# Mutating a minibinder against a STAS domain protein

The target was a STAS domain-containing protein from Betaproteobacteria.

Target sequence: MTSLPASLTLRDAQAVLESLRQSLAADGGEVWRIDASPVTQLDTSALAVLLECSRIAGAAKRKLEIVNAPARMSDLAHLYGVDALLGVEAAEFKPAANVGESKPAEIPTVPILR

Starting binder: SEEAYDEIEEHLEILIKKSKDKKLKKSGKKSLRKFKRKRKKGKLTREDIIKALMMKAQLLAVNRAYELMEKNN

In silico complex, binder last:
């Protein structure tokens, strides 16, 4: 299981994403788990990094699981409308009866040049 | 929320300016212009937000690759 660093902001995101990409590429497991508990500093760069990890996992036919997301991360993801997509919904934003009725989330394929 | 969109625009501008990949820089500028236009019209959708965040992720990854190449030179 790979852990996020304490800071995942614009300054750090380039190095963090590269490190995660390398660690995930070396992982042979079917489920890629990222422990988000260490994060104390974040902005939308955190969301961009996690969305990219989800895209990479999907391309590799793996599942991405983000565990222990701090409330601030769930709140930020909710503010930008991606909390359900990333699987970091806070309980207060979910319909209480529907927690077990999930559909697989899919990240839209965005045509981007390399 | 206006604060949320301000940050996306600001970060995209910074990352586009830093980009050394000509094609990605051009794509980023197009994406930012579209985002700004839809925001001004009040027509941003959830998919527009996701597209902007994915452009940000692409810029982050490619800018890092160029940094590593420069260190190895």
């Amino acid at each position: 299981m790979t852990s996020l660093p304490a800071s995942l902001t614009l300054r750090d995101a380039q190095a963090v994403l590269e490190s995660l990409r390398q660690s995930l590429a070396a992982d042979g497991g079917e489920v890629w788990r990222i422990d988000a508990s260490p994060v104390t500093q974040l902005d939308t760069s955190a969301l961009a990094v996690l969305l990219e990890c989800s895209r990479i996992a999907g391309a590799a036919k793996r599942k991405l699981e983000i565990v222990n997301a701090p409330a601030r991360m769930s709140d930020l993801a909710h503010l930008y409308g991606v909390d359900a997509l990333l699987g970091v919904e806070a309980a207060e934003f979910k319909p209480a009866a529907n927690v077990g009725e999930s559909k697989p989330a899919e990240i839209p394929t965005v045509p981007i040049l390399r | 929320s206006e604060e949320a969109y301000d940050e996306i625009e600001e970060h995209l501008e910074i990352l586009i300016k830093k980009s050394k990949d000509k094609k990605l820089k051009k794509s980023g500028k197009k994406s930012l212009r579209k985002f700004k236009r839809k925001r001004k019209k009040g027509k941003l959708t959830r998919e527009d937000i996701i597209k902007a965040l994915m452009m940000k992720a692409q810029l982050l990854a490619v800018n890092r690759a160029y940094e590593l190449m420069e260190k190895n030179n």

Nothing was measured in a lab: every structure and outcome here is a computed prediction.

## Step 1: Ser1→Asp/Gln58→Ile

The Ser1→Asp/Gln58→Ile variant was predicted to bind less tightly than the starting design, which remained the running best. The binder's Ser1 had only grazed target Leu79, and its Gln58, in helix 3, had no consistent partner. The variant could not be placed reliably, so the contacts left the loss unexplained.

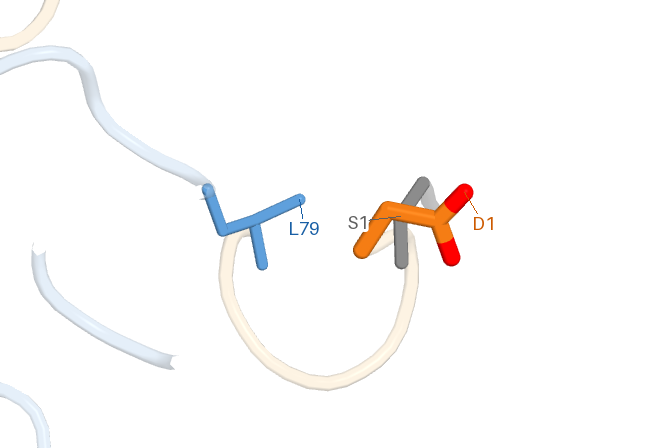
Ser1→Asp beside target Leu79, with the old side chain gray, the new one orange and the target blue. The close-ups each come from a single predicted structure, whose polar contacts are dashed; the text follows the consensus of the predictions, so the two can differ.

## Step 2: Leu60→Phe

Introducing Leu60→Phe gave far tighter predicted binding. In binder helix 3, leucine had rested against target Ala13 and Gln14. Phenylalanine kept both and also reached Leu10, Ser45 and Val49. The larger ring probably filled this partly hydrophobic patch better, outweighing some lost helix 1 contacts with target Tyr80 and Leu10. This became the running best.

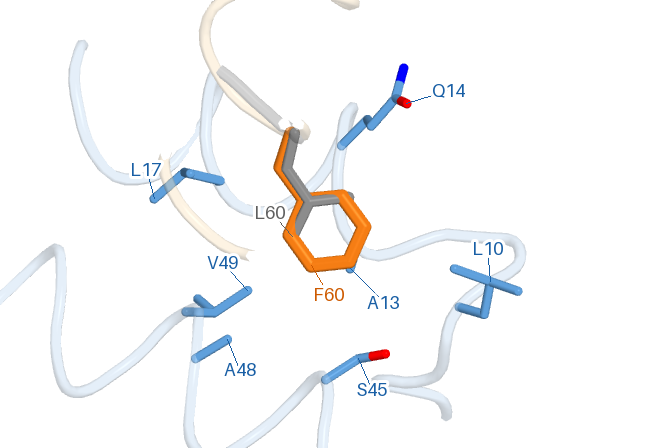
Leu60→Phe among target Leu10, Ala13, Gln14, Ser45 and Val49, with the old binder overlaid on the new pose.

## Step 3: Phe60→His/Arg64→Lys

For Phe60→His/Arg64→Lys, predicted binding was much lower, and both mutations were dropped. Histidine held on to target Ala13 and Gln14 but lost Leu10, Ser45 and Val49. One turn along, lysine met target Gln14 and Glu18 just as arginine had. That points toward the smaller, more polar ring, although neither mutation was tested alone.

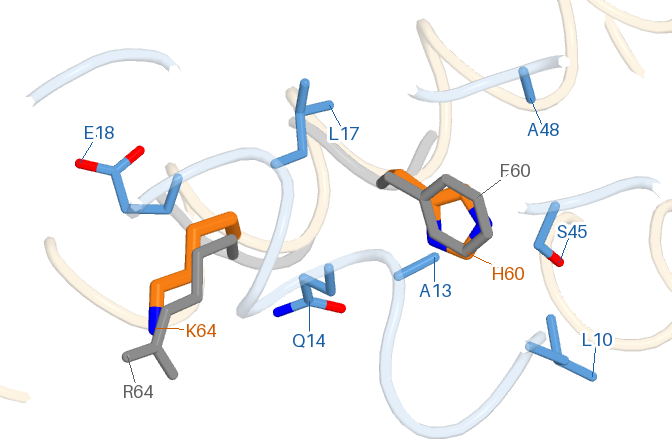
Phe60→His/Arg64→Lys near target Leu10, Ala13, Gln14, Glu18 and Ser45.

## Step 4: Glu7→Phe

The Glu7→Phe variant was predicted to bind far less tightly than the running best. Despite lying near the target's negatively charged Asp43, this helix 1 glutamate had hydrogen-bonded to the backbone and side chain of target Thr44. Phenylalanine cannot make those bonds and found no lasting contact. Binder Ala4 and Ile8 regained target Tyr80, apparently too little compensation.

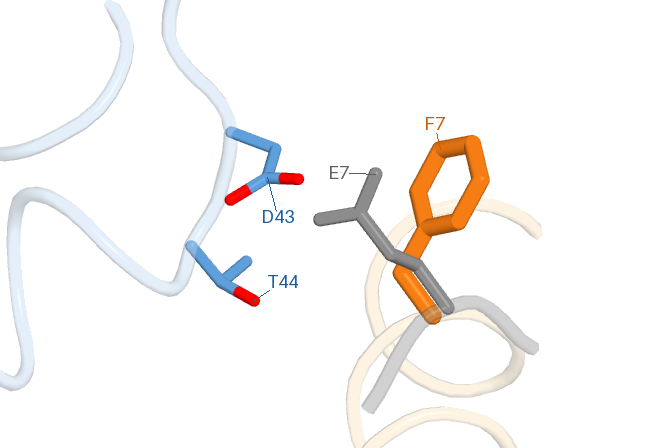
Glu7→Phe beside target Asp43 and Thr44.

## Step 5: Lys56→Ile/Arg64→Lys

With Lys56→Ile/Arg64→Lys introduced in helix 3, we saw tighter predicted binding, and both were carried forward. Lys56 had hydrogen-bonded to target Thr44 and Ser45, whereas isoleucine kept only the packing against Ala48. Lys64 retained target Gln14 but lost Glu18.

Meanwhile, binder His11 gained a hydrogen bond to target Ser45, and binder Ala4 and Ile8 renewed contacts with target Tyr80. Removing the long, charged side chain at 56 may have let helix 1 settle, but the credit belongs to the pair.

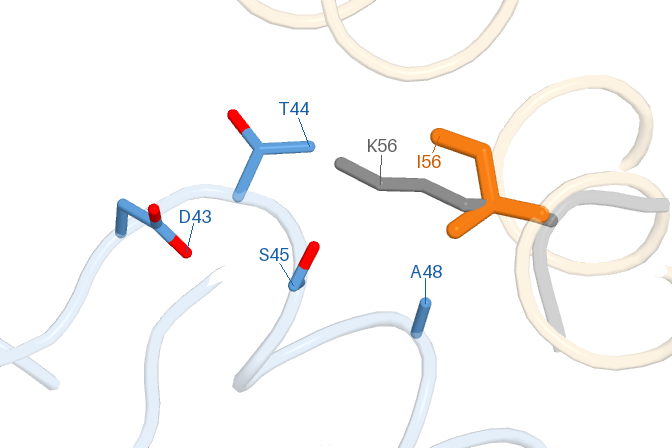
Lys56→Ile near target Asp43, Thr44, Ser45 and Ala48.

## Step 6: Ile49→Val

For Ile49→Val, predicted binding held about steady, and the running best kept isoleucine. Both branched side chains reached target Tyr80 from helix 3, suggesting that isoleucine's extra carbon added little.

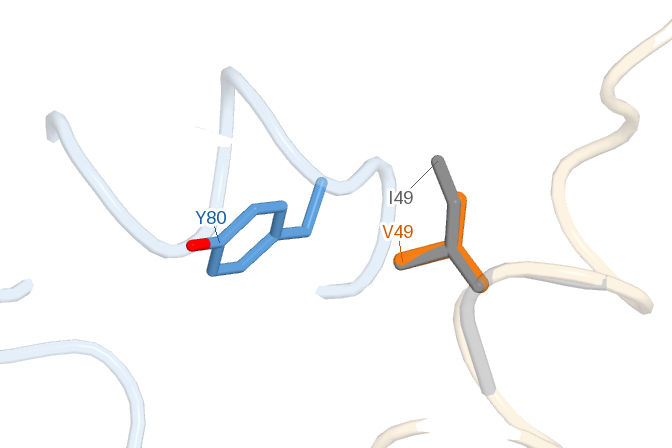
Ile49→Val beside target Tyr80.

## Step 7: Met54→Trp/Ile56→Met

The Met54→Trp/Ile56→Met variant was predicted to bind less tightly than the running best. In helix 3, Met54 had lain across target Leu51, Glu52 and Arg55, but tryptophan touched only Leu51. Met56 added target Thr44, while neighbouring binder Ala57 lost target Ala48. The larger side chains may have fitted awkwardly, though their effects could not be separated.

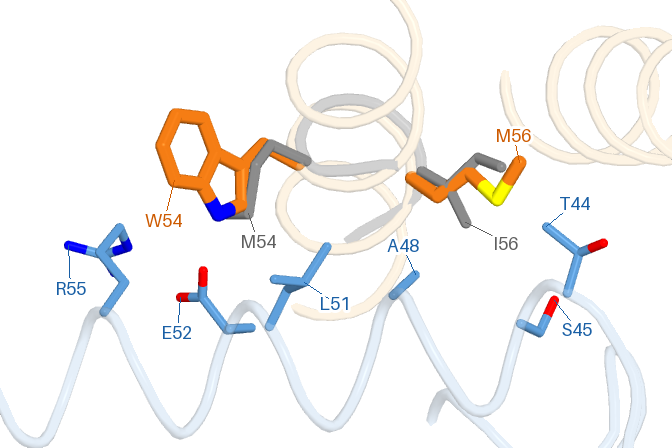
Met54→Trp/Ile56→Met facing target Thr44, Ala48, Leu51, Glu52 and Arg55.

## Step 8: Glu7→Phe

Introducing Glu7→Phe again, now alongside binder Ile56 and Lys64, gave far looser predicted binding. No dependable arrangement of the complex emerged this time. As before, losing glutamate's hydrogen bonds to target Thr44 was the likely cause.

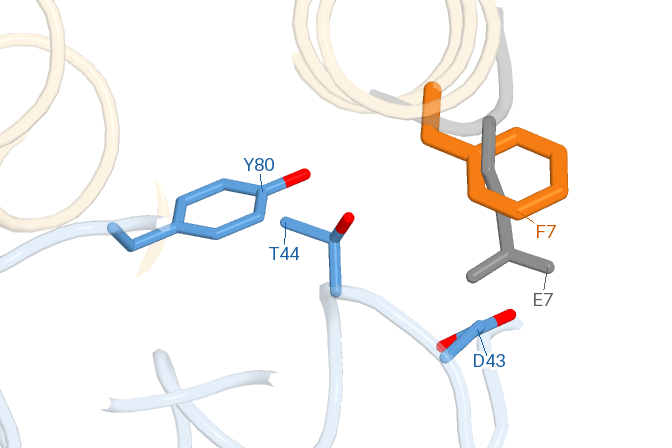
Glu7→Phe with target Asp43, Thr44 and Tyr80.

## Step 9: Phe60→Ser

For Phe60→Ser, computed binding was far lower. The ring had covered target Leu10, Ala13, Gln14 and Ser45, and with serine the binder's placement became uncertain. Together with leucine and histidine, this small polar residue suggested that the site rewards both size and hydrophobicity.

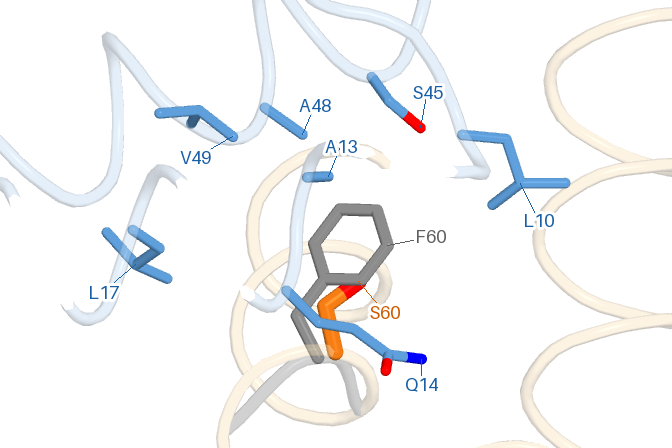
Phe60→Ser among target Leu10, Ala13, Gln14 and Ser45.

## Step 10: Leu53→Glu

The Leu53→Glu variant was predicted to bind much less tightly than the running best. Leucine, in helix 3, had nestled against target Ala48, Leu51 and Tyr80. The variant gave no trustworthy complex, but burying a charge among those largely nonpolar side chains would probably be costly.

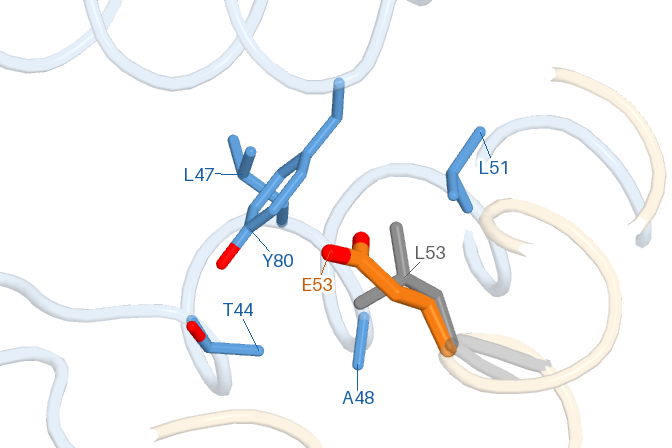
Leu53→Glu overlaid on the earlier pose, near target Ala48, Leu51 and Tyr80.

## Step 11: Ala4→Val/Leu53→Thr

When Ala4→Val/Leu53→Thr went in, predicted binding loosened greatly. Valine, in helix 1, touched target Leu79 and Tyr80 but lacked alanine's backbone hydrogen bond to Tyr80. Threonine kept target Tyr80 while losing Ala48 and Leu51. The binder also shifted, making some new contacts but pulling its Leu15 off target Leu10 and its Arg46 off target Gly81. Either mutation could have contributed.

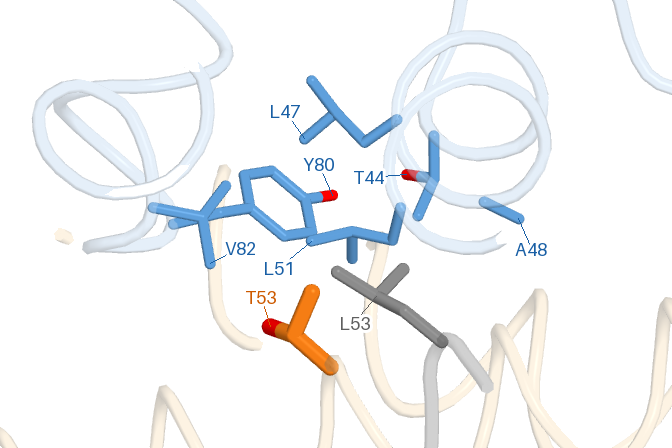
Leu53→Thr near target Ala48, Leu51, Tyr80 and Val82.

## Step 12: His11→Asp

For His11→Asp, predicted binding was sharply lower. This helix 1 histidine had contacted target Leu10, Asp43 and Thr44 and hydrogen-bonded to Ser45. Aspartate retained only Leu10. Besides losing the bond, it probably added repulsion where target Asp43 and binder Glu7 already sat close together.

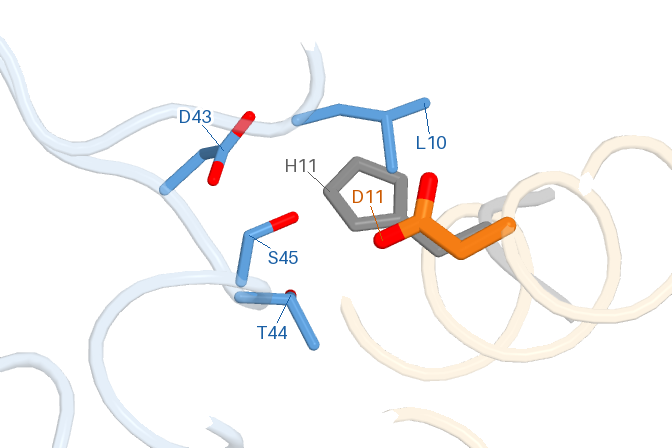
His11→Asp beside target Leu10, Asp43, Thr44 and Ser45.

## Step 13: Ile50→Ser/Ala57→Ile

The Ile50→Ser/Ala57→Ile variant was predicted to bind far more weakly than the running best. Along helix 3, Ile50 had leaned on target Val82, and Ala57 on target Ala48 and Glu52. Serine may have removed hydrophobic packing, or isoleucine may have crowded a tight spot. There was no reliable structure to distinguish these possibilities.

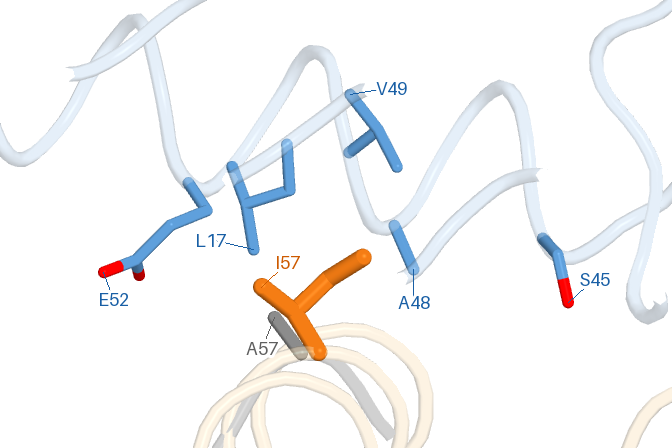
Ala57→Ile overlaid on the earlier pose, near target Ala48, Val49 and Glu52.

## Step 14: Met54→Glu

Introducing Met54→Glu left predicted binding roughly unchanged, and methionine stayed. Glutamate gave up the contacts with target Leu51, Glu52 and Arg55, and binder Leu53 lost target Tyr80, while binder Ser1 and Ala4 picked up target Leu79. Either methionine's packing mattered little or the gains offset it.

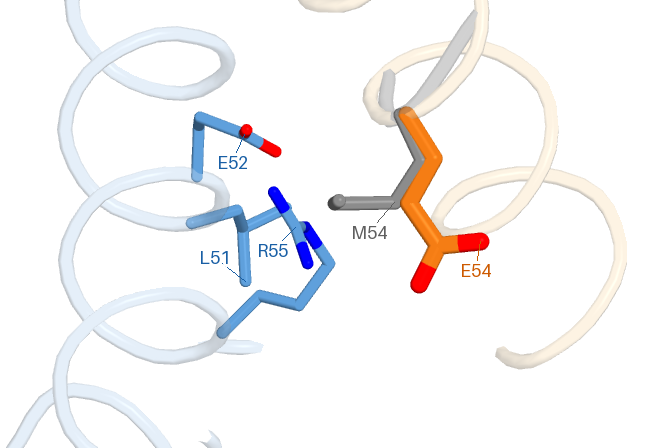
Met54→Glu facing target Leu51, Glu52 and Arg55.

## Step 15: Leu53→Asn

For Leu53→Asn, modelled binding was far lower, with no convincing placement of the binder. Asparagine is uncharged and near leucine in size, so polarity even without charge seemed to suit target Ala48, Leu51 and Tyr80 poorly.

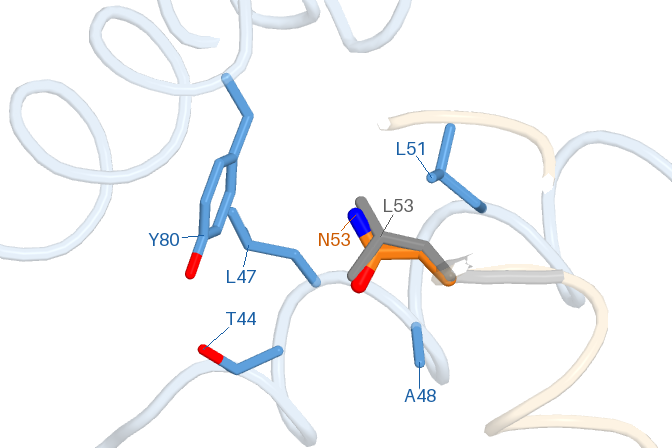
Leu53→Asn overlaid on the earlier pose, near target Ala48, Leu51 and Tyr80.

## Step 16: Tyr5→Glu/Ile50→Leu

The Tyr5→Glu/Ile50→Leu variant was predicted to bind much less tightly than the running best. In helix 1, Tyr5 had pressed against target Tyr80, which glutamate merely brushed. Position 50 switched from target Val82 to Leu51, and binder Leu53 lost target Ala48 and Tyr80. Together, the mutations appeared to loosen the hydrophobic cluster around that target tyrosine.

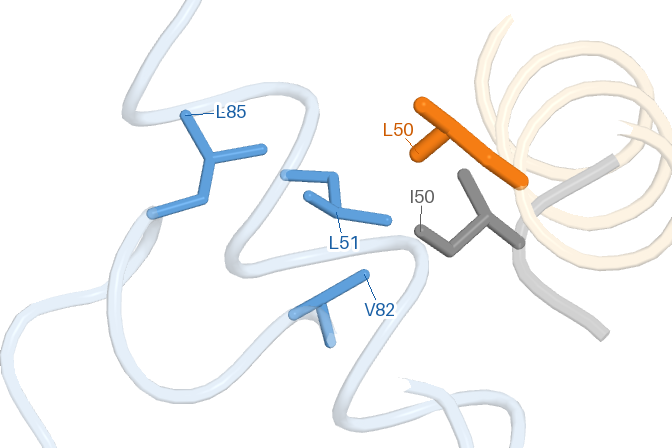
Ile50→Leu among target Leu51, Val82 and Leu85.

## Step 17: Leu53→Gly

With Leu53→Gly, we saw far looser predicted binding, and the binder's position was unresolved. Glycine has no side chain to offer target Ala48, Leu51 and Tyr80, and its flexibility may also have destabilized helix 3.

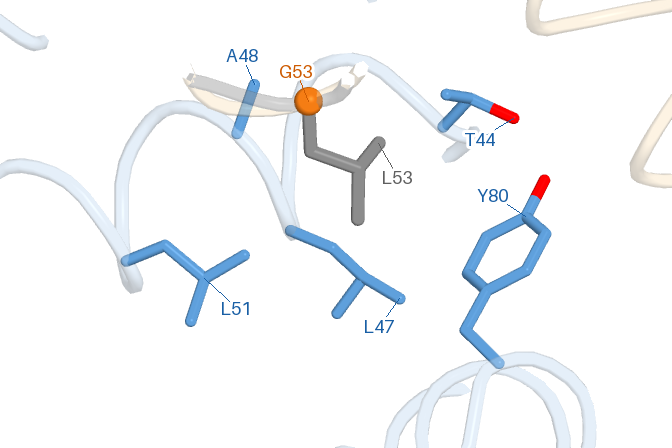
Leu53→Gly overlaid on the earlier pose, near target Ala48, Leu51 and Tyr80.

## Step 18: Ser31→Val

For Ser31→Val, predicted binding was higher, and the mutation was kept. Neither residue made consistent contact with the target from helix 2, although binder Ala4 gained target Leu79. Valine might have steadied the binder's own fold, but direct contacts did not explain the gain.

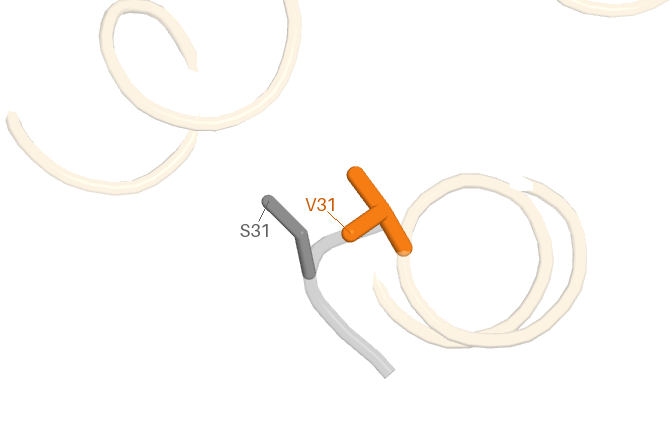
Ser31→Val, with no target residue near enough to show.

## What this target wants from a binder

The best design combined Ser31→Val/Lys56→Ile/Leu60→Phe/Arg64→Lys. Its interface was modelled with confidence, and its predicted binding was far better than the starting design's.

Final binder: SEEAYDEIEEHLEILIKKSKDKKLKKSGKKVLRKFKRKRKKGKLTREDIIKALMMIAQLFAVNKAYELMEKNN

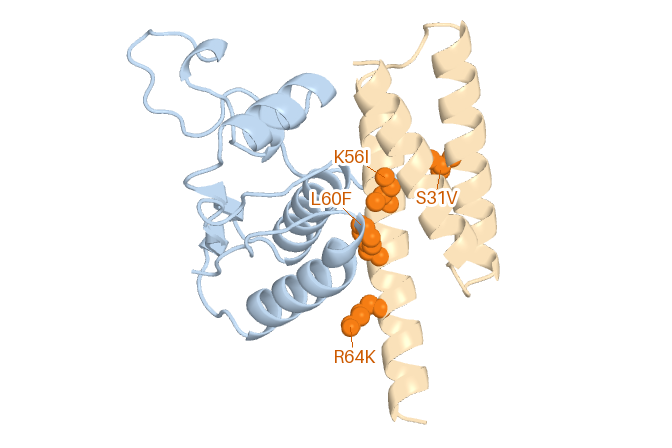
The final complex, with the target pale blue, the binder pale orange and the mutated side chains as orange spheres.

The predictions favor two hydrophobic anchors on binder helix 3: phenylalanine at 60, spanning target Leu10, Ala13, Gln14 and Ser45, and leucine at 53, against target Leu51 and Tyr80. On helix 1 they favor hydrogen-bonding side chains, with Glu7 meeting target Thr44 and His11 meeting target Ser45.

Keeping binder Ala4 and Tyr5 against target Tyr80, Ile50 against target Val82 and a small Ala57 against target Ala48 also looked useful, though that evidence came from paired mutations. Likewise, binder Ile56 and Lys64 were favored as a pair. Position 49 tolerated valine and 54 tolerated glutamate, while valine at 31 helped from outside the interface.

The predictions argue against small or polar residues at binder positions 53 and 60, a negative charge at 11, and trading Glu7's hydrogen bonds for a hydrophobic ring.